Engineer: The target is a DUF4352 domain-containing protein from Nocardioides: MRVQVDPPEQFTPSSWIERRPGAPMRLRVSVRNGTEEEWNPSQLHLRLASGFAPTEQIFDYEQDVIARPEDRVPAGGSVSFYVGYWVPDAERLSLEVDPGRGYQTTVVATGRQ

The starting antibody Fv, numbered sequentially along each chain, is: VH: EVQLQQSGAELVRPGASVKLSCTASGFTSRYNIIHWVKQRPEQGLEWIGRILIRFSETEYDPSFQGKATITADTSSNTAYLELSSLTSEDTAVYYCTRKKQMEPPVMAYWGQGTSVTVSS VL: DIQMTQSPASLSASVGETVTITCRASGNINNNLAWYQQKQGKSPQLLVYNANNLADGVPSRFSGSGSGTQYSLKINSLQPEDFGSYYCQHYDPSKSFTFGGGTKLEVK

A model of the two together, with the target as the first chain:
């Protein structure tokens, strides 16, 4: 399993999204299933830390900001999707990506550490 | 292949209602958002509203509230536009549109349009 | 609530000429602007998004420009297939989707 996380970007939440404290940020996550078996993203867990502050997740389907991919990923396949958060401090971000099934958790630091 | 297939032309009388359909196919996302756009003869484009099919969540331009009702059928990935209390002002071509996945919310895909004629 | 004012409403030009269509927003739209082409009897087609990005398959003679409240579509060396109507659109998922009034481009 290979995980890539692009630098965070600010986006404009759709009118359906209740505004929360912080800047609305999304991160493009790409997962390549380099295994010989199908991967089920239903076990995917992500968590964004912004320094010491908690972050609230955004679900904005017009902006392609989702919880996880819905379709299974075949062996050798790939998927990309956005995850989004209300971010109080964009300078100190780390995203934890856990694919599940005992695959190793990836932590990607973005911004200043 | 991405397609938005709209229902056929309608000839209706004033005061009646009409229900138009738009079926989306060839999209990989299960979060289809369909927009409806009106164009009167020799006139410009007007945004009516949108629906997130999976959750039947809608939003309307204020000028179409009370006139237009947007609904969906998730199992067929179909959006509907119902127009009530028809008048000659409702004679138009109605388009459904959708953005391209992972791109800005611009109207990248357009249905072929449905002509509605309100005739006394 | 953003209003889009498009000008001119109509324009006559000859094949080979260069034309410019403008769109003014009532407030800053941060390049959230698209341009569409509609040939007579056809559905509109996306030409430009994010003010200056050409959509796939659009010829390079089309270009978008502008920022803030002022935006333009330029068509260099007009071709016979370029005649039709053109619309700008502000797309704001937080508020609404607003079209300009359109520009009808006719052969001189």
């Amino acid at each position: 399993m290979r995980v890539q996380v692009d630098p965070p970007e600010q986006f404009t939440p759709s009118s359906w999204i209740e505004r929360r404290p912080g800047a609305p940020m999304r991160l493009r996550v790409s997962v390549r299933n380099g295994t010989e078996e199908e991967w089920n993203p239903s076990q995917l867990h992500l968590r964004l830390a912004s320094g010491f502050a908690p972050t609230e997740q955004i679900f904005d389907y017009e902006q392609d900001v989702i919880a996880r991919p819905e379709d299974r990923v075949p062996a050798g396949g790939s998927v990309s999707f956005y995850v989004g958060y209300w971010v109080p401090d964009a300078e100190r971000l780390s995203l934890e990506v856990d694919p599940g099934r005992g695959y190793q958790t990836t932590v990607v630091a973005t911004g200043r550490q | 292949e991405v397609q938005l297939q709209q229902s056929g032309a309608e000839l209706v009388r004033p005061g009646a209602s009409v229900k138009l359909s738009c079926t989306a196919s060839g999209f990989t996302s299960r979060y289809n958002i369909i927009h409806w756009v009106k164009q009167r003869p020799e006139q410009g484009l007007e945004w009516i509203g949108r629906i997130l099919i999976r959750f039947s969540e809608t939003e309307y331009d204020p000028s179409f509230q009370g006139k237009a009702t947007i609904t969906a059928d998730t199992s067929s990935n179909t959006a509907y536009l119902e127009l009530s209390s028809l008048t000659s002002e409702d004679t138009a071509v109605y388009y459904c549109t959708r953005k391209k996945q992972m791109e800005p919310p611009v109207m990248a895909y357009w249905g072929q349009g449905t002509s509605v004629t309100v005739s006394s | 609530d953003i209003q889009m004012t498009q000008s001119p409403a109509s324009l006559s030009a000859s094949v080979g000429e260069t034309v410019t269509i403008t769109c003014r927003a009532s407030g800053n739209i941060n390049n959230n602007l698209a341009w569409y082409q509609q040939k007579q009897g056809k559905s509109p087609q996306l030409l430009v998004y994010n003010a200056n990005n050409l959509a796939d398959g659009v010829p390079s003679r089309f270009s978008g420009s502008g920022s803030g409240t002022q935006y333009s579509l330029k068509i260099n060396s007009l071709q016979p297939e370029d005649f039709g109507s053109y619309y700008c659109q502000h797309y704001d998922p937080s508020k609404s989707f607003t079209f300009g009034g359109g520009t009808k481009l006719e052969v001189k």

Analyst: All structures and binding outcomes here are computed predictions, with no experiment behind them.

Engineer: The first round is heavy-chain Met107Phe, in CDR-H3, where the methionine has no consistent contact with the target. What happens?

Analyst: The predicted effect is strongly negative, and the antibody can no longer be placed reliably on the target. Direct contacts don't explain this; perhaps the rigid ring disturbs the loop's support.

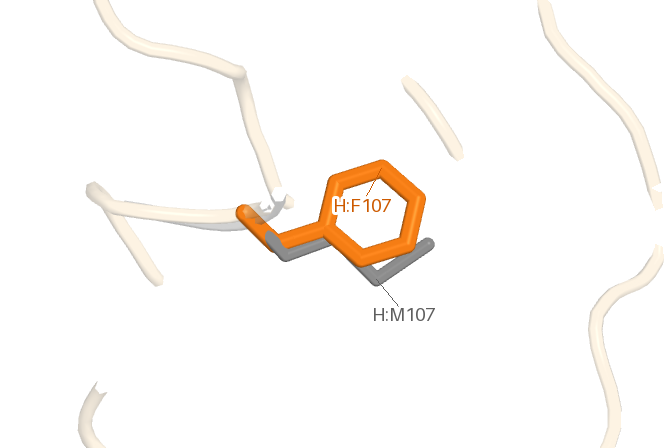
Heavy-chain Met107Phe is overlaid on the earlier pose, with the old side chain gray and the new one orange; target residues, blue in close-ups, are too distant to appear. Throughout, dashed lines are the polar contacts of just the one model drawn; the text goes by what most predictions agree on, which may be fewer bonds.

Engineer: What about heavy-chain Leu52Phe with light-chain Pro93Arg? The leucine rests against target Trp16 and Tyr61. The proline contacts target Thr12 and Ser14 and shares a backbone hydrogen bond with Ser15.

Analyst: This is a far poorer predicted binder than the start, with no dependable binding mode. Either larger side chain may crowd the interface, and losing proline may loosen CDR-L3.

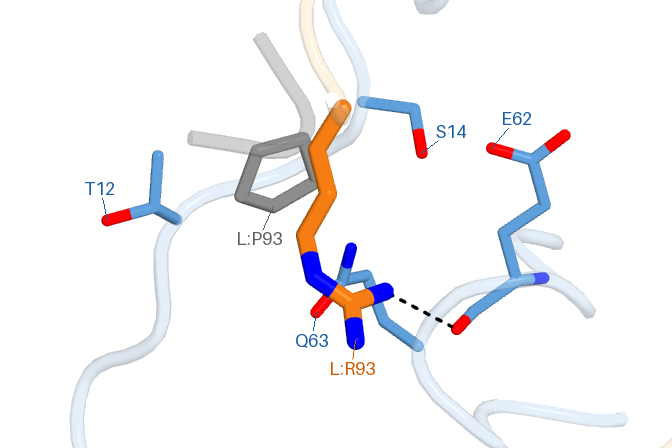
Light-chain Pro93Arg is shown with target Thr12, Ser14, Glu62 and Gln63.

Engineer: Next come heavy-chain Tyr31Trp, Ile33Leu and Phe55Leu. The tyrosine lies against target Tyr61, Ile66 and Glu70, hydrogen bonding to the last. The isoleucine meets target Trp16 and Glu62, and the phenylalanine meets target Tyr61.

Analyst: Together they are expected to hurt badly, and their new contacts are uncertain. All three remain broadly hydrophobic, so altered shape or the missing tyrosine hydroxyl may be responsible.

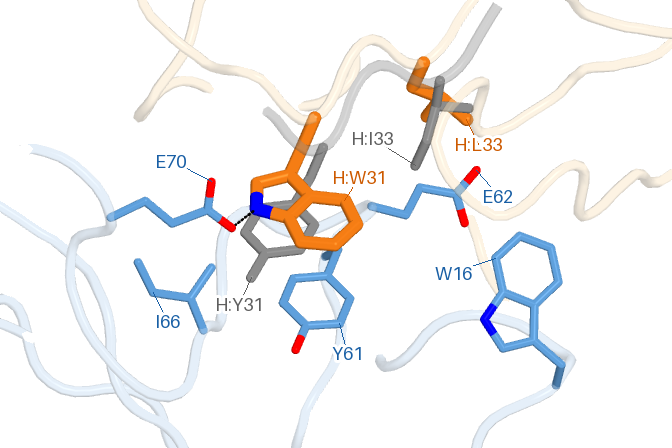
Heavy-chain Tyr31Trp and Ile33Leu appear with target Trp16, Tyr61, Glu62, Ile66 and Glu70.

Engineer: And heavy-chain Met102Glu with light-chain Pro93Tyr and Phe97Trp? The methionine sits against target Arg28, Asp64, Phe81 and Tyr82, its backbone bonding to Asp64. The proline lies along the target's Thr12 to Ser15 loop, and the phenylalanine grazes target Glu62.

Analyst: That gives a large predicted loss and no trustworthy complex, so the start remains the best design so far. A carboxylate beside target Asp64 and two aromatic rings is plausibly unfavorable, though the bulkier light-chain residues could contribute.

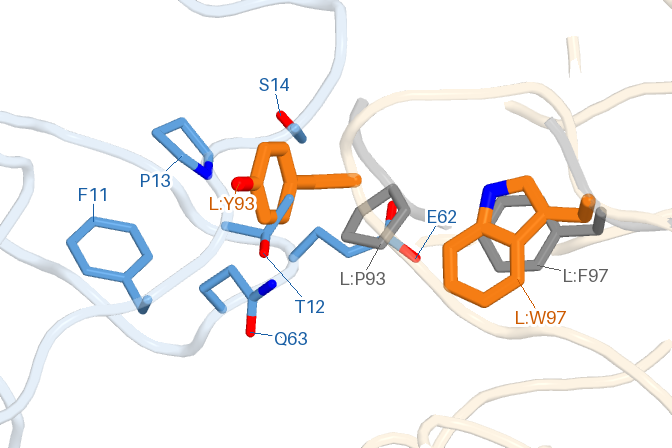
Light-chain Pro93Tyr and Phe97Trp are overlaid on the earlier pose near target Thr12, Ser14, Glu62 and Gln63.

Engineer: How do heavy-chain Thr28Glu, Glu57Lys and Gln101Thr fare? The old residues only brush target Asp71, Trp16 and Asp64, respectively.

Analyst: The variant is predicted to bind more tightly, and all three mutations carry forward. Heavy-chain Lys57 and Glu59 now lie against target Trp16, and the heavy-chain Thr58 backbone hydrogen bonds to it. The other two mutated residues remain marginal. Lysine may suit both the indole ring and this acidic surface, but the round doesn't isolate it.

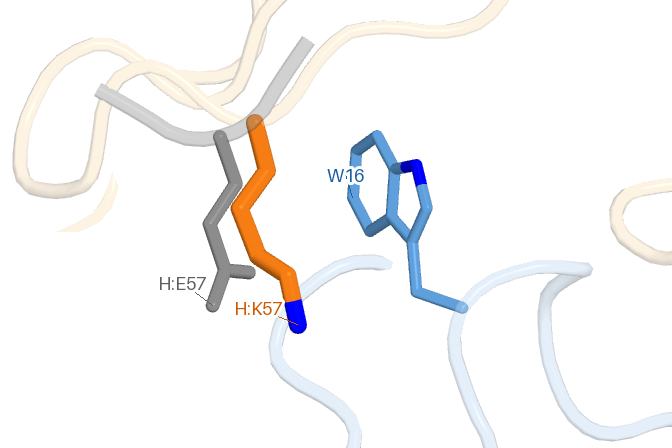
Heavy-chain Glu57Lys is shown beside target Trp16.

Engineer: On that design, what do heavy-chain Leu52Ala and Arg54Gly do? The leucine contacts target Trp16 and Tyr61, and the arginine forms a salt bridge with target Glu70.

Analyst: Predicted binding is much weaker, with no reliable placement. Trimming both side chains probably sacrifices aromatic packing and the charge pair, while glycine may make CDR-H2 too flexible.

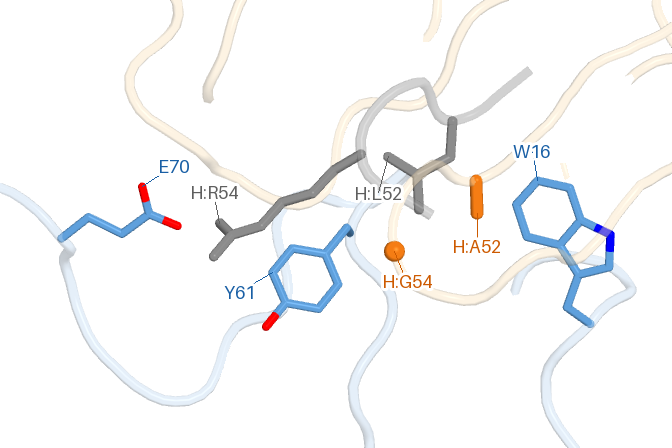
Heavy-chain Leu52Ala and Arg54Gly appear with target Trp16, Tyr61 and Glu70.

Engineer: Suppose that leucine changes through heavy-chain Leu52Ile, alongside heavy-chain Glu103Met, where the glutamate just reaches target Asp64?

Analyst: The predicted effect is negative. The isoleucine keeps target Trp16 but loses Tyr61, and the methionine stays peripheral. Heavy-chain Ile33 and Arg50 also lose their packing against target Trp16, and the arginine its bond to target Ser15, although light-chain Pro93 gains target Gln63. Branching nearer the backbone may unsettle the neighboring side chains.

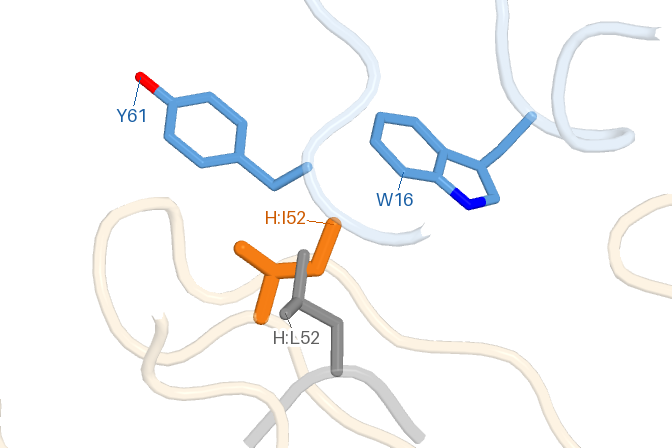
Heavy-chain Leu52Ile is shown with target Trp16 and Tyr61.

Engineer: This round pairs heavy-chain His35Gln and Lys57Ser. The histidine skims target Glu62, while the lysine rests on target Trp16.

Analyst: It is a much poorer predicted binder, and its orientation is unresolved. Serine lacks lysine's reach and charge, which may matter, but the histidine could also have a structural role.

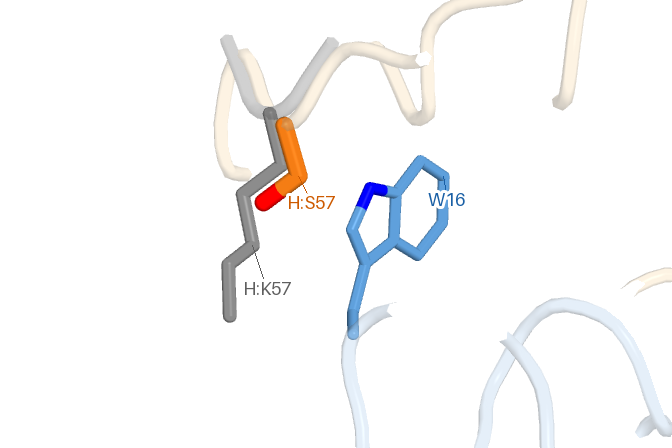
Heavy-chain Lys57Ser is overlaid on the earlier pose beside target Trp16.

Engineer: What of heavy-chain Ile33Val and Arg50Leu? The isoleucine now contacts target Trp16, Tyr61 and Glu62. The arginine touches target Trp16, hydrogen bonds to Ser15 and forms a salt bridge with Glu62.

Analyst: The predicted loss is large, leaving no credible arrangement to inspect. Leucine cannot replace arginine's polar interactions, a likely cause, though valine's share is unknown.

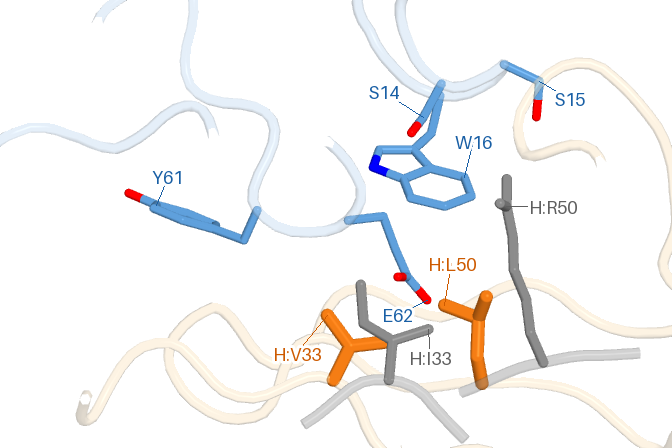
Heavy-chain Arg50Leu and Ile33Val appear with target Ser15, Trp16, Tyr61 and Glu62.

Engineer: Then heavy-chain Arg54Leu and Thr58Ile? The arginine pairs with target Glu70, and the threonine's backbone bonds to target Trp16.

Analyst: These are expected to help, and both join the best design so far. The leucine has no lasting target contact, and the isoleucine only grazes target Trp16. Target Glu70 gains hydrogen bonds from heavy-chain Ser29 and the Arg30 backbone, while losing one from heavy-chain Tyr31. The mutated residues' own contacts don't explain the gain; CDR-H1 may settle more favorably.

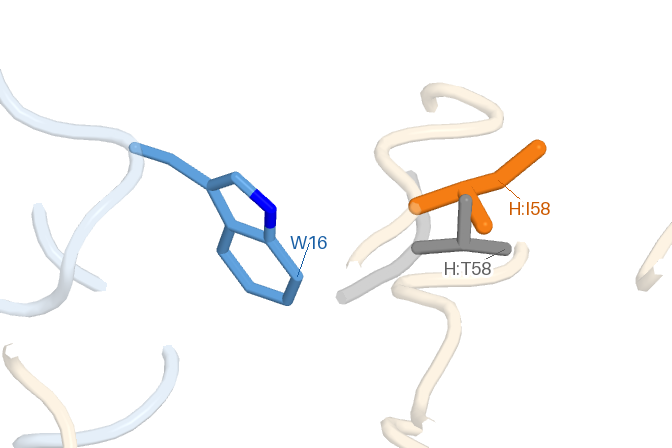
Heavy-chain Thr58Ile is shown beside target Trp16.

Engineer: What if heavy-chain Ile58Thr and Thr101Gln restore two starting residues? The current ones lightly touch target Trp16 and Asp64, respectively.

Analyst: That variant is predicted to bind more weakly. Its contacts are essentially unchanged and offer no explanation, so an effect on local conformation is only a guess.

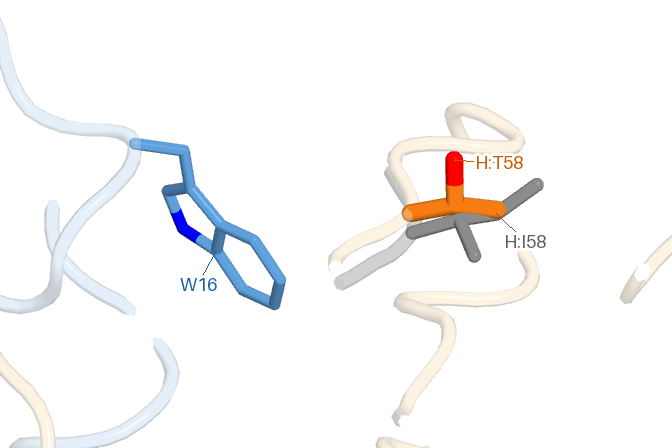
Heavy-chain Ile58Thr appears next to target Trp16.

Engineer: And heavy-chain Lys57Glu alone, replacing the lysine against target Trp16?

Analyst: The predicted effect is strongly negative. Glutamate still lies against the ring, but the heavy-chain Arg30 backbone loses its bond to target Glu70. Charge is the likely difference: a cation can interact favorably with tryptophan, whereas an anion may be repelled by the acidic site.

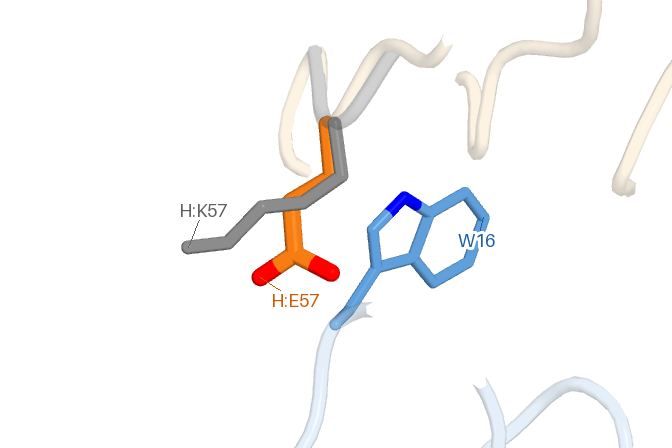
Heavy-chain Lys57Glu is shown with target Trp16.

Engineer: How about heavy-chain Ile33Thr? In the best design so far, that isoleucine sits against target Trp16 and Glu62.

Analyst: It brings a large predicted gain and is kept. Threonine gives up target Trp16 but both touches and hydrogen bonds to Glu62. Heavy-chain Met102 picks up target Arg28, and light-chain Pro93 picks up target Gln63. Meanwhile, heavy-chain Arg50 loses its bond to target Ser15, and heavy-chain Lys99 and Pro105 stop packing against target Glu62. That carboxylate probably prefers a small hydroxyl partner to a purely hydrophobic neighbor.

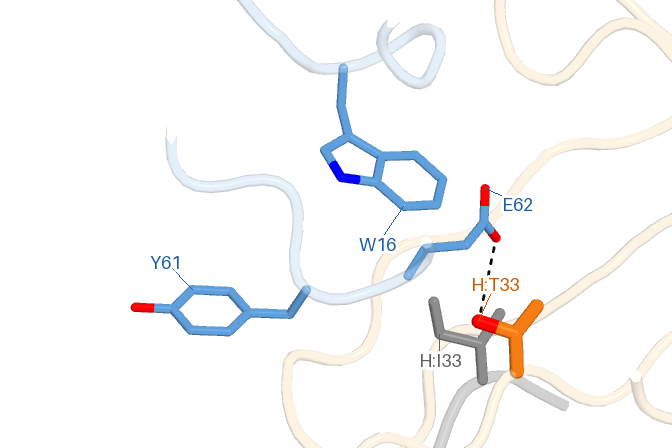
Heavy-chain Ile33Thr appears with target Trp16, Tyr61 and Glu62.

Engineer: Next are heavy-chain Arg30Lys and Met102Glu. The arginine forms salt bridges with target Glu70 and Asp71, plus hydrogen bonds to Glu70. The methionine contacts target Arg28, Asp64, Ser80, Phe81 and Tyr82.

Analyst: The pair is expected to hurt greatly, and no convincing complex emerges. Lysine may not reproduce arginine's bonding network, and glutamate again puts negative charge near target Asp64. Either could be responsible.

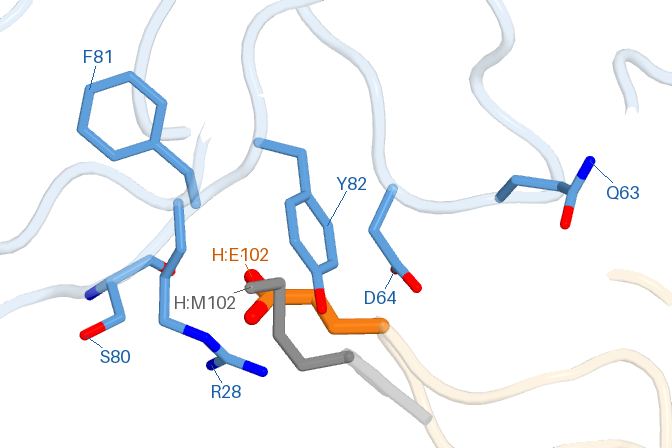
Heavy-chain Met102Glu is overlaid on the earlier pose among target Arg28, Asp64, Ser80, Phe81 and Tyr82.

Engineer: What about heavy-chain Thr33Ile with Met102Phe? The threonine bonds to target Glu62, and the methionine occupies that same patch around target Phe81.

Analyst: This is a far poorer predicted binder. Isoleucine contacts target Trp16, Tyr61 and Glu62 without threonine's hydrogen bond, though heavy-chain His35 now supplies one. Phenylalanine keeps target Phe81, Tyr82 and the backbone bond to Asp64, but loses packing against Arg28, Asp64 and Ser80. Undoing the threonine probably explains much of the loss, so the ring's own cost is uncertain.

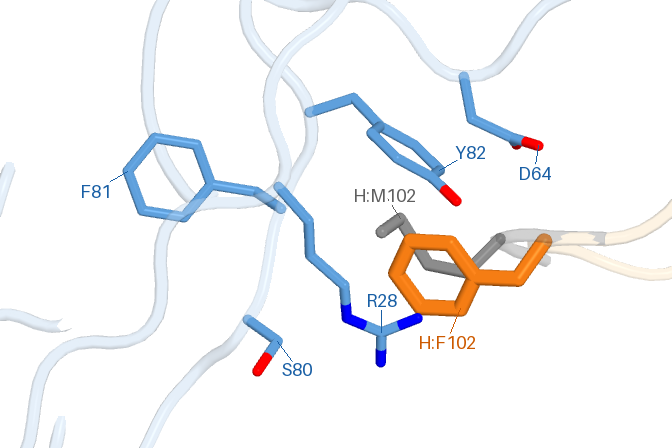
Heavy-chain Met102Phe is shown with target Arg28, Asp64, Ser80, Phe81 and Tyr82.

Engineer: And heavy-chain Arg30His, Leu52Ile and Lys57Met? The arginine engages target Glu70 and Asp71, while the other two rest against target Trp16.

Analyst: The variant is predicted to bind far more weakly, with its position on the target uncertain. Giving up two positive charges at an acidic site is a plausible cause, and the isoleucine may add to it.

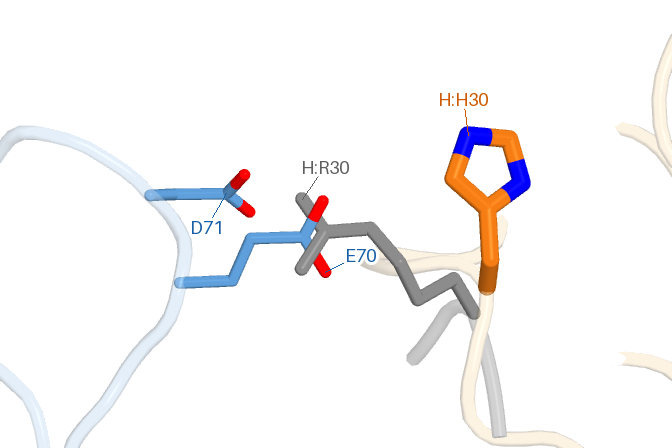
Heavy-chain Arg30His appears beside target Glu70 and Asp71.

Engineer: Which design is best overall?

Analyst: The one carrying heavy-chain Thr28Glu, Ile33Thr, Arg54Leu, Glu57Lys, Thr58Ile and Gln101Thr, with the light chain unchanged. It is a far better predicted binder than the start, with a confidently modelled interface: VH: EVQLQQSGAELVRPGASVKLSCTASGFESRYNTIHWVKQRPEQGLEWIGRILILFSKIEYDPSFQGKATITADTSSNTAYLELSSLTSEDTAVYYCTRKKTMEPPVMAYWGQGTSVTVSS VL: DIQMTQSPASLSASVGETVTITCRASGNINNNLAWYQQKQGKSPQLLVYNANNLADGVPSRFSGSGSGTQYSLKINSLQPEDFGSYYCQHYDPSKSFTFGGGTKLEVK

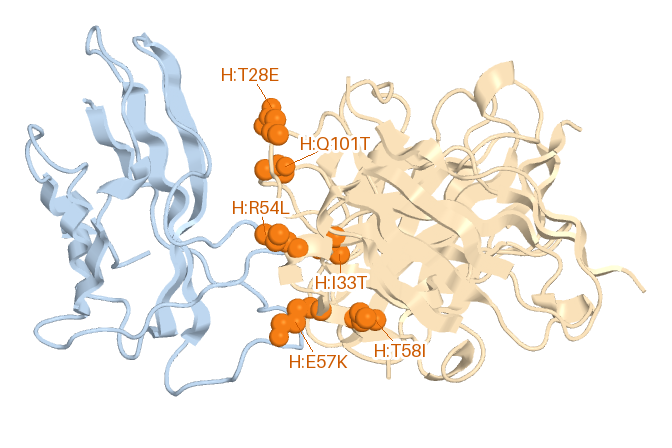
The final complex shows the target in pale blue and the binder in pale orange, with side chains that differ from the start as orange spheres.

Engineer: So what does this target want from a binder?

Analyst: The predictions favor positive charges and hydrogen bond donors facing its acidic loop residues. Heavy-chain Ser29 and Arg30 meet target Glu70, with the arginine also reaching Asp71. Heavy-chain Thr33 and Arg50 meet target Glu62, and heavy-chain Lys99 meets target Asp64. The clearest preferences, from single mutations, are heavy-chain Thr33 over isoleucine and Lys57 over glutamate.

The favored design also covers the aromatics, with heavy-chain Leu52 and Lys57 on target Trp16, heavy-chain Tyr31 and Phe55 on target Tyr61, and flexible heavy-chain Met102 against target Phe81 and Tyr82. Heavy-chain Glu59 and the backbone of light-chain Pro93 hold target Ser15. Not every salt bridge appears necessary, since heavy-chain Arg54 can go in the company of Thr58Ile.

The predictions disfavor glutamate at heavy-chain 57 and phenylalanine at heavy-chain 107. They also argue against replacing heavy-chain Arg30, Arg50, Leu52 or Met102, or light-chain Pro93, although that evidence comes only from combined mutations.